The target was a Trm112 family protein from Streptomyces.

Target sequence: MNPDDPLLKILACPLDKGPLVLLLPEEPGPDAGTDAPAGTGGAADQALYNPRLRRRYPILDGIPQLLPSSGEQVTEDEHERLLERAAS

Starting antibody Fv, with VH and VL each numbered sequentially: VH: EVQLVQSGAEVKKPGASVKVSCKASGYTFTRYLMHWVRQAPGQGLEWIGYIFPLIGRTTYARKFQGRVTMTADTSTSTVYMELSSLRSEDTAVYYCARSDVSSPRGFDYWGQGTLVTVSS VL: DVQVTQSPSSLSASVGDRVTITCRSSQSYDPLLGNSYLSWYLHKPGKAPQLLIYEVSNRASGVPDRFSGSGSGTDFTLTISSLQPEDFATYYCQQDYNQIYTFGQGTKVEIK

This is the structural model for those sequences.
Amino acid sequence: MNPDDPLLKILACPLDKGPLVLLLPEEPGPDAGTDAPAGTGGAADQALYNPRLRRRYPILDGIPQLLPSSGEQVTEDEHERLLERAAS
Amino acid sequence: EVQLVQSGAEVKKPGASVKVSCKASGYTFTRYLMHWVRQAPGQGLEWIGYIFPLIGRTTYARKFQGRVTMTADTSTSTVYMELSSLRSEDTAVYYCARSDVSSPRGFDYWGQGTLVTVSS
Amino acid sequence: DVQVTQSPSSLSASVGDRVTITCRSSQSYDPLLGNSYLSWYLHKPGKAPQLLIYEVSNRASGVPDRFSGSGSGTDFTLTISSLQPEDFATYYCQQDYNQIYTFGQGTKVEIK
């Protein structure tokens, strides 16, 4: 999803109907050697974030996953980092 | 240190438009919604809408849909509210107010208010 | 849209009185849903409104202990335990429901 995509002005969180912020992919970390299951790079690393409820919704193959069950709860520490990842 | 400073009073004729500015300082502009609220003489507070400057998202009260436009300039930390097709009942003090985008903590800081008078 | 009604519309009181203002909303508040919030404001002529209470019962920064909020569902109360001279003002409740904000019509607290 492009950061300038006009859909960002109209997309709404399924829970509170509020605005969602596009999260860009994180830079690669030193964890490249872990055997943990992970999504593919690229589009799977993008997400839409509700900073009010601290919920993150994945973007898969360019398609936002905006069902309530698709949301992932975020810790307070991760919340601050996610706000820094959001476009300035 | 948080400040919201609004543009000065306006006098307009019916049918005109008015554009009020609200310049923010002392906080991270893109981390807050900016709301507009008005109070007509002898009336209560009335919410008009908000803008989220980070993404340009706006939400307007139904009563104002089609007559109000809110914009933001992140380079100057300024929000604008334009109200068109003015009528005498639009005479009011107009306030900007912020709310935290990550917490439902109400409108904690307000601008000083801008009197808009619509007279024939 | 959500409708918010305050009671009473006005009241007269003396310094030191306990004052209770009620707010009733057409939309039930449930904190587990995370889509609705209730706040209280104080407003004096010639000044900007001031936030008193957010999320039903939390005092905003710098708000004295004499102000308290309570309630659930559709019924909410602001209480001033001992009215002070600076508390003569108009009070507003506000409900946020699914990103639409509605103020009550206000309650004017006047000196007796």
């Amino acid at each position: 999803m492009n950061p300038d995509d006009p859909l960002l002005k109209i997309l709404a969180c399924p829970l509170d109907k509020g605005p969602l912020v596009l999260l860009l992919p994180e830079e690669p970390g030193p964890d490249a050697g872990t055997d943990a299951p992970a999504g593919t790079g690229g589009a799977a690393d993008q997400a839409l974030y509700n900073p009010r409820l601290r919920r993150r919704y994945p973007i898969l193959d360019g398609i936002p996953q905006l069902l309530p069950s698709s949301g992932e709860q975020v810790t307070e520490d991760e919340h601050e980092r996610l706000l820094e990842r959001a476009a300035s | 240190e948080v400040q919201l400073v609004q543009s000065g009073a306006e006098v307009k004729k019916p049918g005109a438009s008015v554009k009020v500015s609200c310049k923010a300082s002392g906080y991270t502009f893109t981390r807050y919604l900016m709301h507009w609220v008005r109070q007509a003489p002898g009336q209560g507070l009335e919410w008009i809408g908000y803008i989220f400057p980070l993404i340009g998202r706006t939400t307007y009260a139904r009563k104002f849909q089609g007559r109000v436009t809110m914009t933001a300039d992140t380079s100057t930390s300024t929000v604008y509210m334009e109200l068109s097709s003015l009528r005498s009942e639009d005479t009011a003090v107009y306030y900007c107010a912020r709310s935290d985008v990550s917490s439902p903590r109400g409108f904690d800081y307000w601008g000083q208010g801008t009197l808009v008078t619509v007279s024939s | 849209d959500v409708q918010v009604t305050q009671s009473p519309s006005s009241l007269s009181a003396s310094v030191g009185d306990r004052v209770t203002i009620t707010c009733r909303s057409s939309q039930s508040y449930d904190p587990l849903l995370g889509n609705s919030y209730l706040s209280w404001y104080l407003h004096k002529p010639g000044k900007a409104p001031q936030l008193l209470i957010y999320e039903v019962s939390n005092r905003a920064s710098g708000v004295p202990d004499r102000f308290s909020g309570s309630g659930s569902g559709t019924d909410f109360t602001l209480t001033i335990s001992s009215l002070q001279p600076e508390d003569f003002a108009t009070y507003y409740c506000q409900q946020d429901y699914n990103q639409i904000y509605t103020f009550g019509q206000g309650t004017k607290v006047e000196i007796k």

Every structure and binding effect described here was predicted by computation, and none was measured.

## Candidate 1

The starting sequence served as the first parent sequence. The edits were R to V at VH position 31, F to W at VH position 52 and Q to A at VL position 99. VH R31 had rested on target L83, VH F52 on target P19 and V21, and VL Q99 on target G18.

Against the target, this variant was predicted to perform far worse than the parent sequence and was dropped. It could not be placed reliably, so no single edit could be blamed.

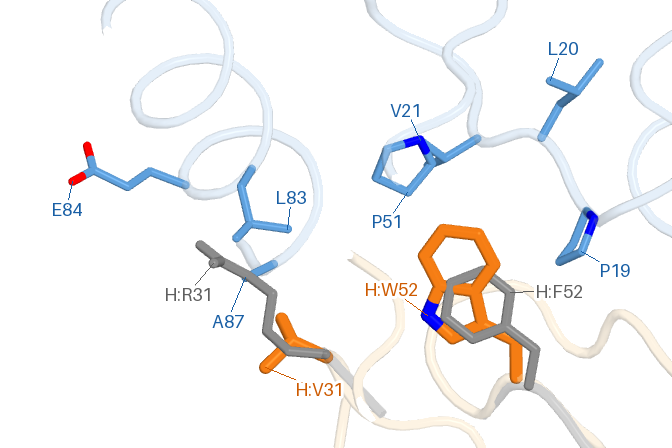
VH F to W at position 52 and R to V at position 31 near target P19, V21 and L83, with old side chains gray, new ones orange and target residues blue. Dashes in these pictures mark polar contacts in a single prediction; the discussion ignores those that don't recur across predictions.

## Candidate 2

VH received R to G at position 57, V to A at position 101 and S to F at position 102. R57 had contacted target K9 and P19 and hydrogen-bonded to the target backbone at L11 and K17. V101 had grazed target P51 and R52, and S102 had rested on target P51.

The edits appeared inconsequential for predicted binding and were not kept. G57 only brushed target K9, A101 behaved like valine, and F102 added target L83, which VH R31 lost. Gains and losses may have cancelled.

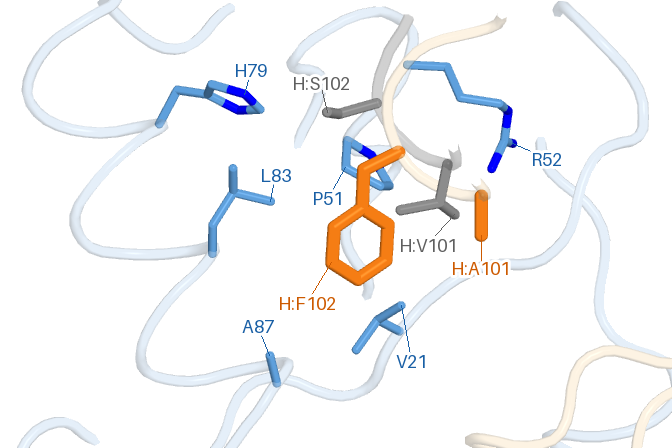
VH S to F at position 102 and V to A at position 101, near target P51, R52 and L83.

## Candidate 3

The VH edits were F to H at position 52, V to T at position 101 and S to G at position 102. F52 had covered target P19 and V21, while the other two lay by target P51.

According to the prediction, the edits made the binder much worse at holding the target, and they were discarded. No dependable complex emerged. A more polar ring may have suited the nonpolar P19 and V21 poorly, but that edit was not isolated.

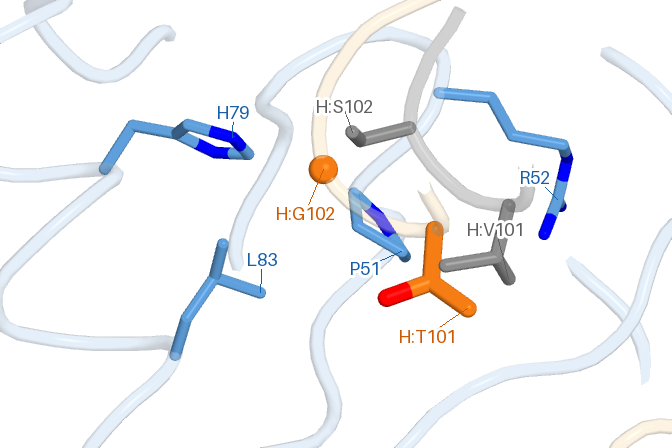
VH S to G at position 102 and V to T at position 101, near target P51, R52 and H79.

## Candidate 4

The only edit was R to A at VH position 57, in CDR-H2. The arginine had lain against target K9 and P19 while hydrogen-bonding to the target backbone.

The alanine variant performed better in the prediction and became the parent sequence. A57 retained contact with target P19, and VH S102 exchanged its contact with target P51 for a hydrogen bond to target H79. Holding a long, positive side chain beside target K9 may have cost more than its hydrogen bonds returned.

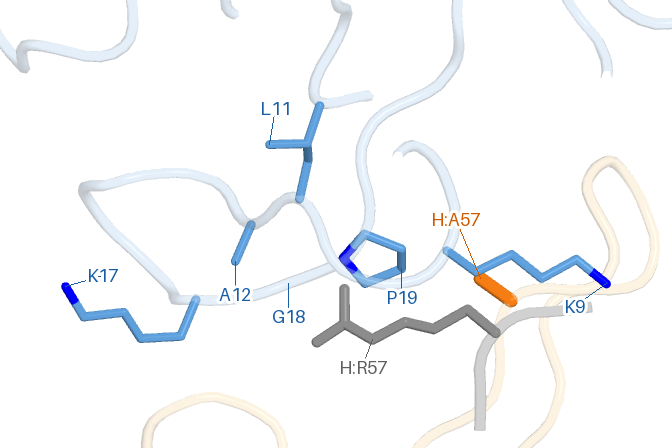
VH R to A at position 57, near target K9, L11, K17 and P19.

## Candidate 5

This candidate combined R to Q at VH position 31, S to T at VH position 102 and Q to Y at VL position 99. In the parent sequence, R31 touched target L83 and formed a salt bridge with target E80, S102 bonded to target H79, and Q99 met target G18.

The combination appeared highly detrimental to predicted binding and was dropped. Without a trustworthy pose, the contacts could not explain the loss.

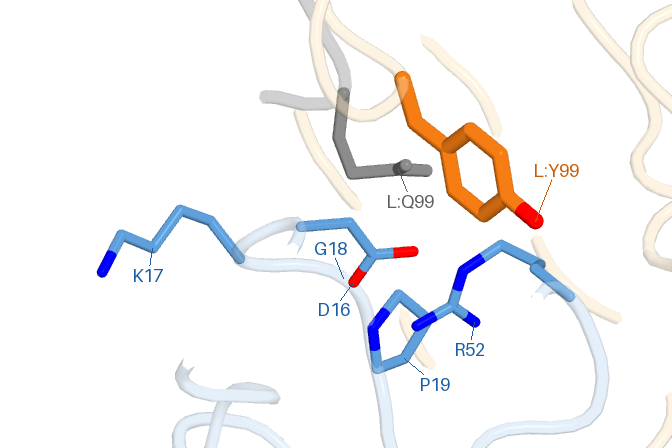
VL Q to Y at position 99, laid onto the parent pose near target D16 to P19 and R52.

## Candidate 6

In CDR-L3, VL received D to E at position 96, N to K at position 98 and Q to Y at position 99. D96 had lacked a stable target partner, N98 had touched target K17, and Q99 had touched target G18.

According to the prediction, these edits made the binder far better at holding the target, and all were carried forward. E96 formed a salt bridge with target R52, and K98 contacted target D16 and K17. Y99 lay across target D16 to P19 and R52, hydrogen-bonding to the arginine. Elsewhere, VH S102 traded its bond to target H79 for a backbone hydrogen bond with target R54, and VH R31 lost its salt bridge.

Glutamate's extra carbon probably brought its charge within reach of R52, while tyrosine offered a broad surface. The credit nevertheless belonged to the set.

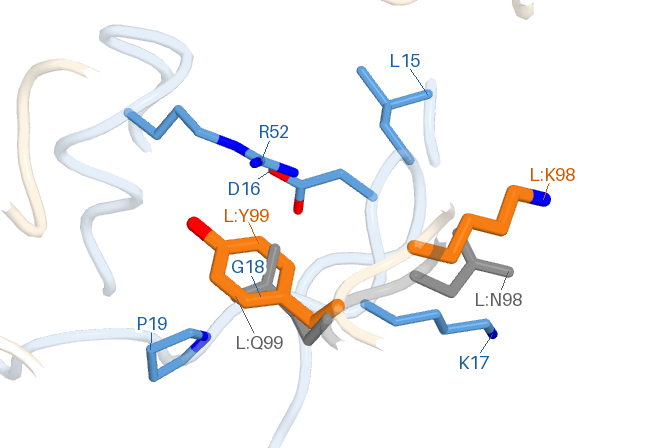
VL Q to Y at position 99 and N to K at position 98, near target D16, K17 and R52.

## Candidate 7

The edit was E to R at VL position 96, where glutamate had paired with target R52.

The arginine variant was computed to perform far worse than the parent sequence, so glutamate stayed. The binder no longer had a convincing placement. Reversing the charge probably turned attraction to R52 into repulsion.

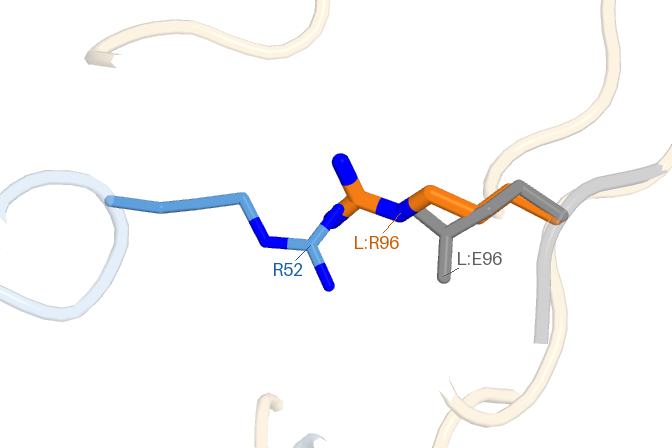
VL E to R at position 96, laid onto the parent pose beside target R52.

## Candidate 8

The edits were T to N at VH position 30, L to I at VH position 54 and E to M at VL position 96. T30 had grazed target A87, L54 had contacted target V21 and A86, and E96 had paired with target R52.

Together they appeared very harmful to modelled binding and were rejected. The pose was uncertain. Uncharged methionine could not keep the salt bridge, a plausible cause, although the VH edits may have contributed.

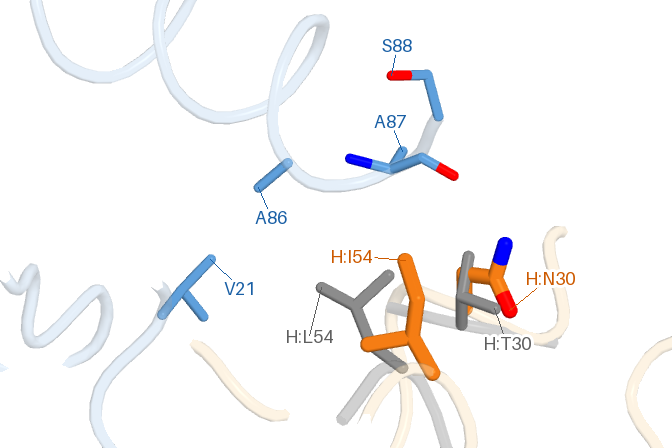
VH L to I at position 54 and T to N at position 30, laid onto the parent pose near target V21, A86 and A87.

## Candidate 9

This candidate carried I to N at VH position 55, Y to F at VL position 37 and K to Y at VL position 98. I55 had skimmed target L8, K9, P19 and L20. Y37 had leaned on target R52, and K98 on target D16 and K17.

The edits were predicted to make the binder better at holding the target, and they entered the parent sequence. N55 settled against target L8 and hydrogen-bonded to the backbone of target L20, while both VL positions kept their partners. The amide's new bond offered a likely reason, though it was not tested alone.

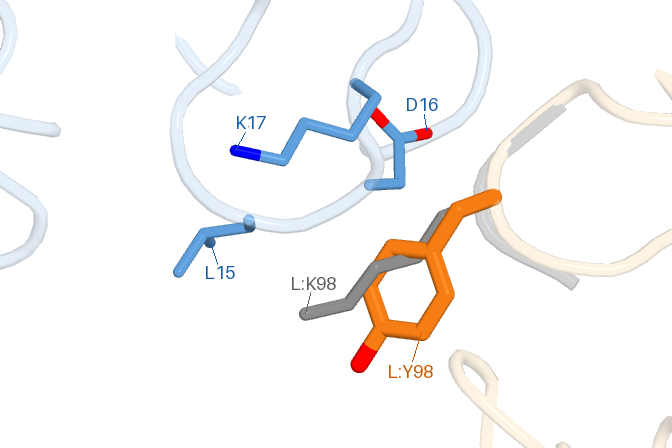
VL K to Y at position 98, near target L15, D16 and K17.

## Candidate 10

The edit was N to E at VH position 55, where asparagine had engaged target L8 and the backbone of target L20.

Against the target, the glutamate variant performed far worse in the prediction and was dropped. E55 touched target L8 and V21 and bonded to the backbone of target L22 instead, while VH S102 lost its bond with target R54. The longer, charged side chain, unable to donate a hydrogen bond, may have shifted the fit.

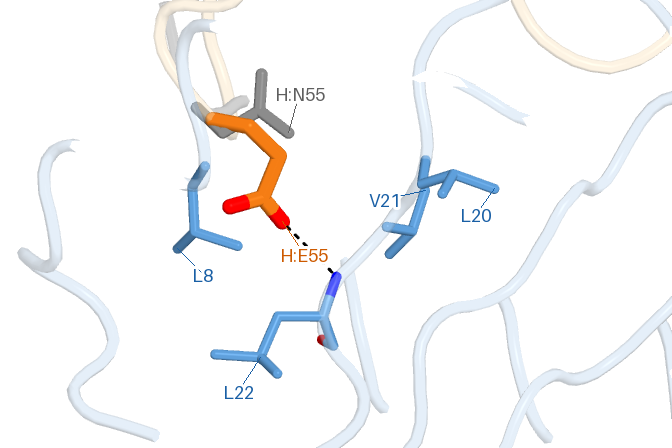
VH N to E at position 55, near target L8, L20, V21 and L22.

## Candidate 11

The edit was Y to T at VL position 99. Tyrosine had spanned target D16 to P19 and hydrogen-bonded to target R52.

Threonine appeared strongly detrimental to predicted binding, so tyrosine remained. No reliable arrangement was found. Despite its hydroxyl, threonine was probably too short to cover the loop and reach R52.

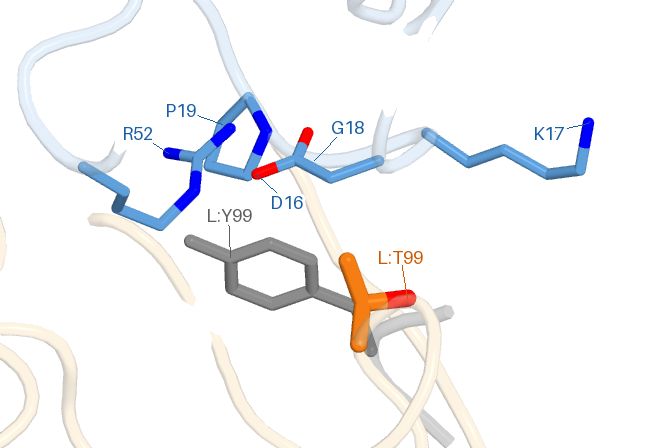
VL Y to T at position 99, near target D16 to P19 and R52.

## Candidate 12

The edits were G to W at VH position 56, E to Y at VL position 96 and Y to N at VL position 98. G56 had brushed target K9, E96 had paired with target R52, and Y98 had covered target D16 and K17.

According to the prediction, the binder became much worse at holding the target, and the edits were discarded. Its placement was unresolved. Loss of the salt bridge was again a suspect, as was the bulk introduced in place of glycine.

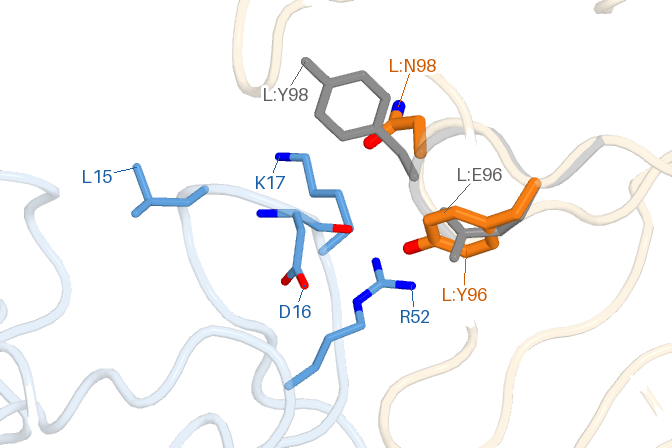
VL E to Y at position 96 and Y to N at position 98, laid onto the parent pose near target D16, K17 and R52.

## Candidate 13

VH received T to V at position 30, R to A at position 31 and F to V at position 52. T30 had grazed target A87. R31 had touched target L83 and, in this parent sequence, again paired with target E80. F52 had covered target P19 and V21.

The variant was modelled to perform far worse and was not kept. V30 rested on target A87, but A31 had no lasting contact, V52 reached only target P19, and VH N55 lost target L8. Removing the aromatic ring may have left the nonpolar patch underfilled, although the other edits could also have mattered.

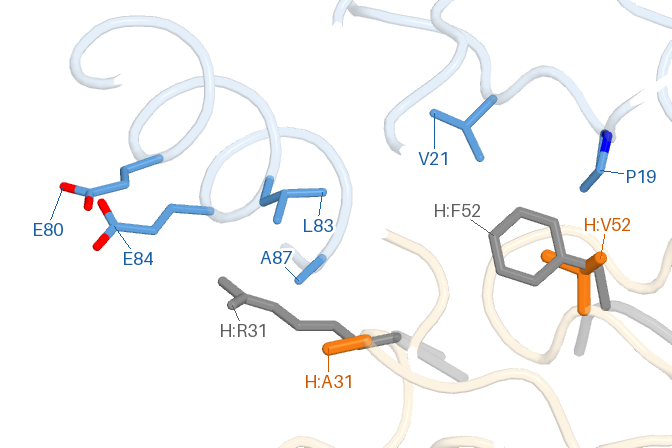
VH F to V at position 52 and R to A at position 31, near target P19, V21, E80 and L83.

## Candidate 14

The single edit was R to I at VH position 31, where arginine had engaged target E80 and L83.

It appeared inconsequential for predicted binding, and the parent sequence stood. I31 contacted target A87, VH L54 gained target A86, and VH S102 gained target P51. Either the salt bridge was worth little or the new contacts compensated. This made position 52 the likelier source of the previous candidate's loss.

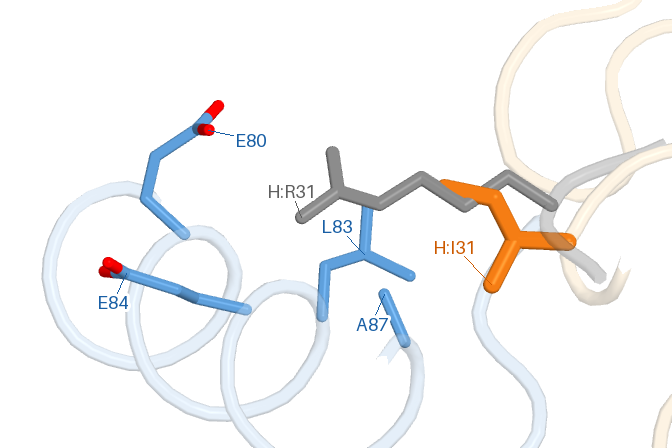
VH R to I at position 31, near target E80, L83 and A87.

## Candidate 15

The VH edits were L to T at position 33, N to T at position 55 and A to R at position 57. L33 had lightly touched target P19, N55 had engaged target L8 and L20, and A57 now lay against target K9.

The edits were predicted to make the binder worse at holding the target and were dropped. T33 had no stable contact, and T55 lost the backbone bond. R57 met target K9 and P19 and bonded to the backbone of target I10. The result fitted the earlier preference for alanine over arginine, although either threonine could have shared the blame.

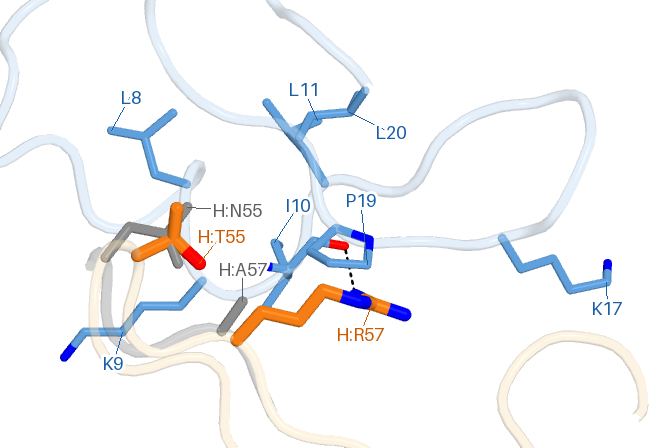
VH A to R at position 57 and N to T at position 55, near target K9, I10, P19 and L20.

## Candidate 16

The edits were N to F at VH position 55, Y to N at VL position 29 and F to H at VL position 37. N55 had engaged target L8 and L20, Y29 had skimmed target D16 and R52, and F37 had leaned on target R52.

Against the target, this variant was predicted to perform far worse than the parent sequence and was rejected. No credible complex was obtained. Losing the amide's hydrogen bond or altering the rings around R52 might have been responsible.

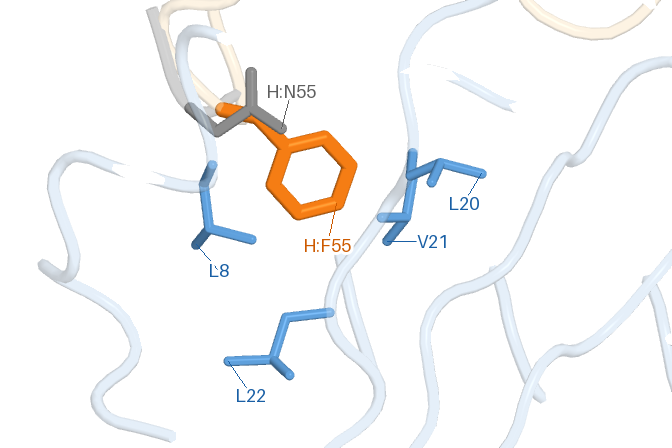
VH N to F at position 55, laid onto the parent pose near target L8, L20 and V21.

## The resulting design

Candidate 9 was the best overall, with a confidently modelled interface and far better predicted binding than the start. VH carried I to N at position 55 and R to A at position 57. VL carried Y to F at position 37, D to E at position 96, N to Y at position 98 and Q to Y at position 99.

Final sequence: VH: EVQLVQSGAEVKKPGASVKVSCKASGYTFTRYLMHWVRQAPGQGLEWIGYIFPLNGATTYARKFQGRVTMTADTSTSTVYMELSSLRSEDTAVYYCARSDVSSPRGFDYWGQGTLVTVSS VL: DVQVTQSPSSLSASVGDRVTITCRSSQSYDPLLGNSFLSWYLHKPGKAPQLLIYEVSNRASGVPDRFSGSGSGTDFTLTISSLQPEDFATYYCQQEYYYIYTFGQGTKVEIK

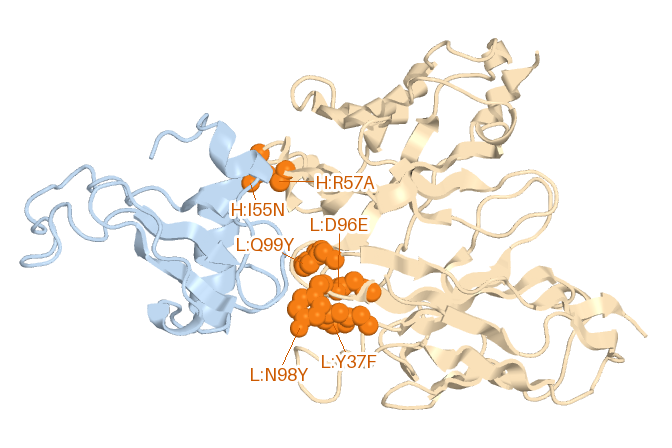
The whole final complex, with the target pale blue, the binder pale orange and side chains that differ from the start as orange spheres.

The predictions favored a binder that surrounded target R52 and covered the target loop from D16 to P19. Single edits supported glutamate at VL 96 for the salt bridge and tyrosine at VL 99 for broad contact and a hydrogen bond. Aromatic rings at VL 37 and 98 accompanied them, but were tested only in combinations.

In VH, the predictions favored asparagine at 55, bonded to the backbone of target L20, and a small alanine at 57. Nonpolar F52 and L54 covered the target patch at P19 and V21, though the evidence for them came from combined edits. VH 31 tolerated isoleucine despite losing a salt bridge.

The clearest things to avoid were a positive charge at VL 96, a short side chain such as threonine at VL 99, glutamate at VH 55 and arginine at VH 57. Every candidate that removed the acid at VL 96 or replaced VH F52 was also predicted to bind far worse.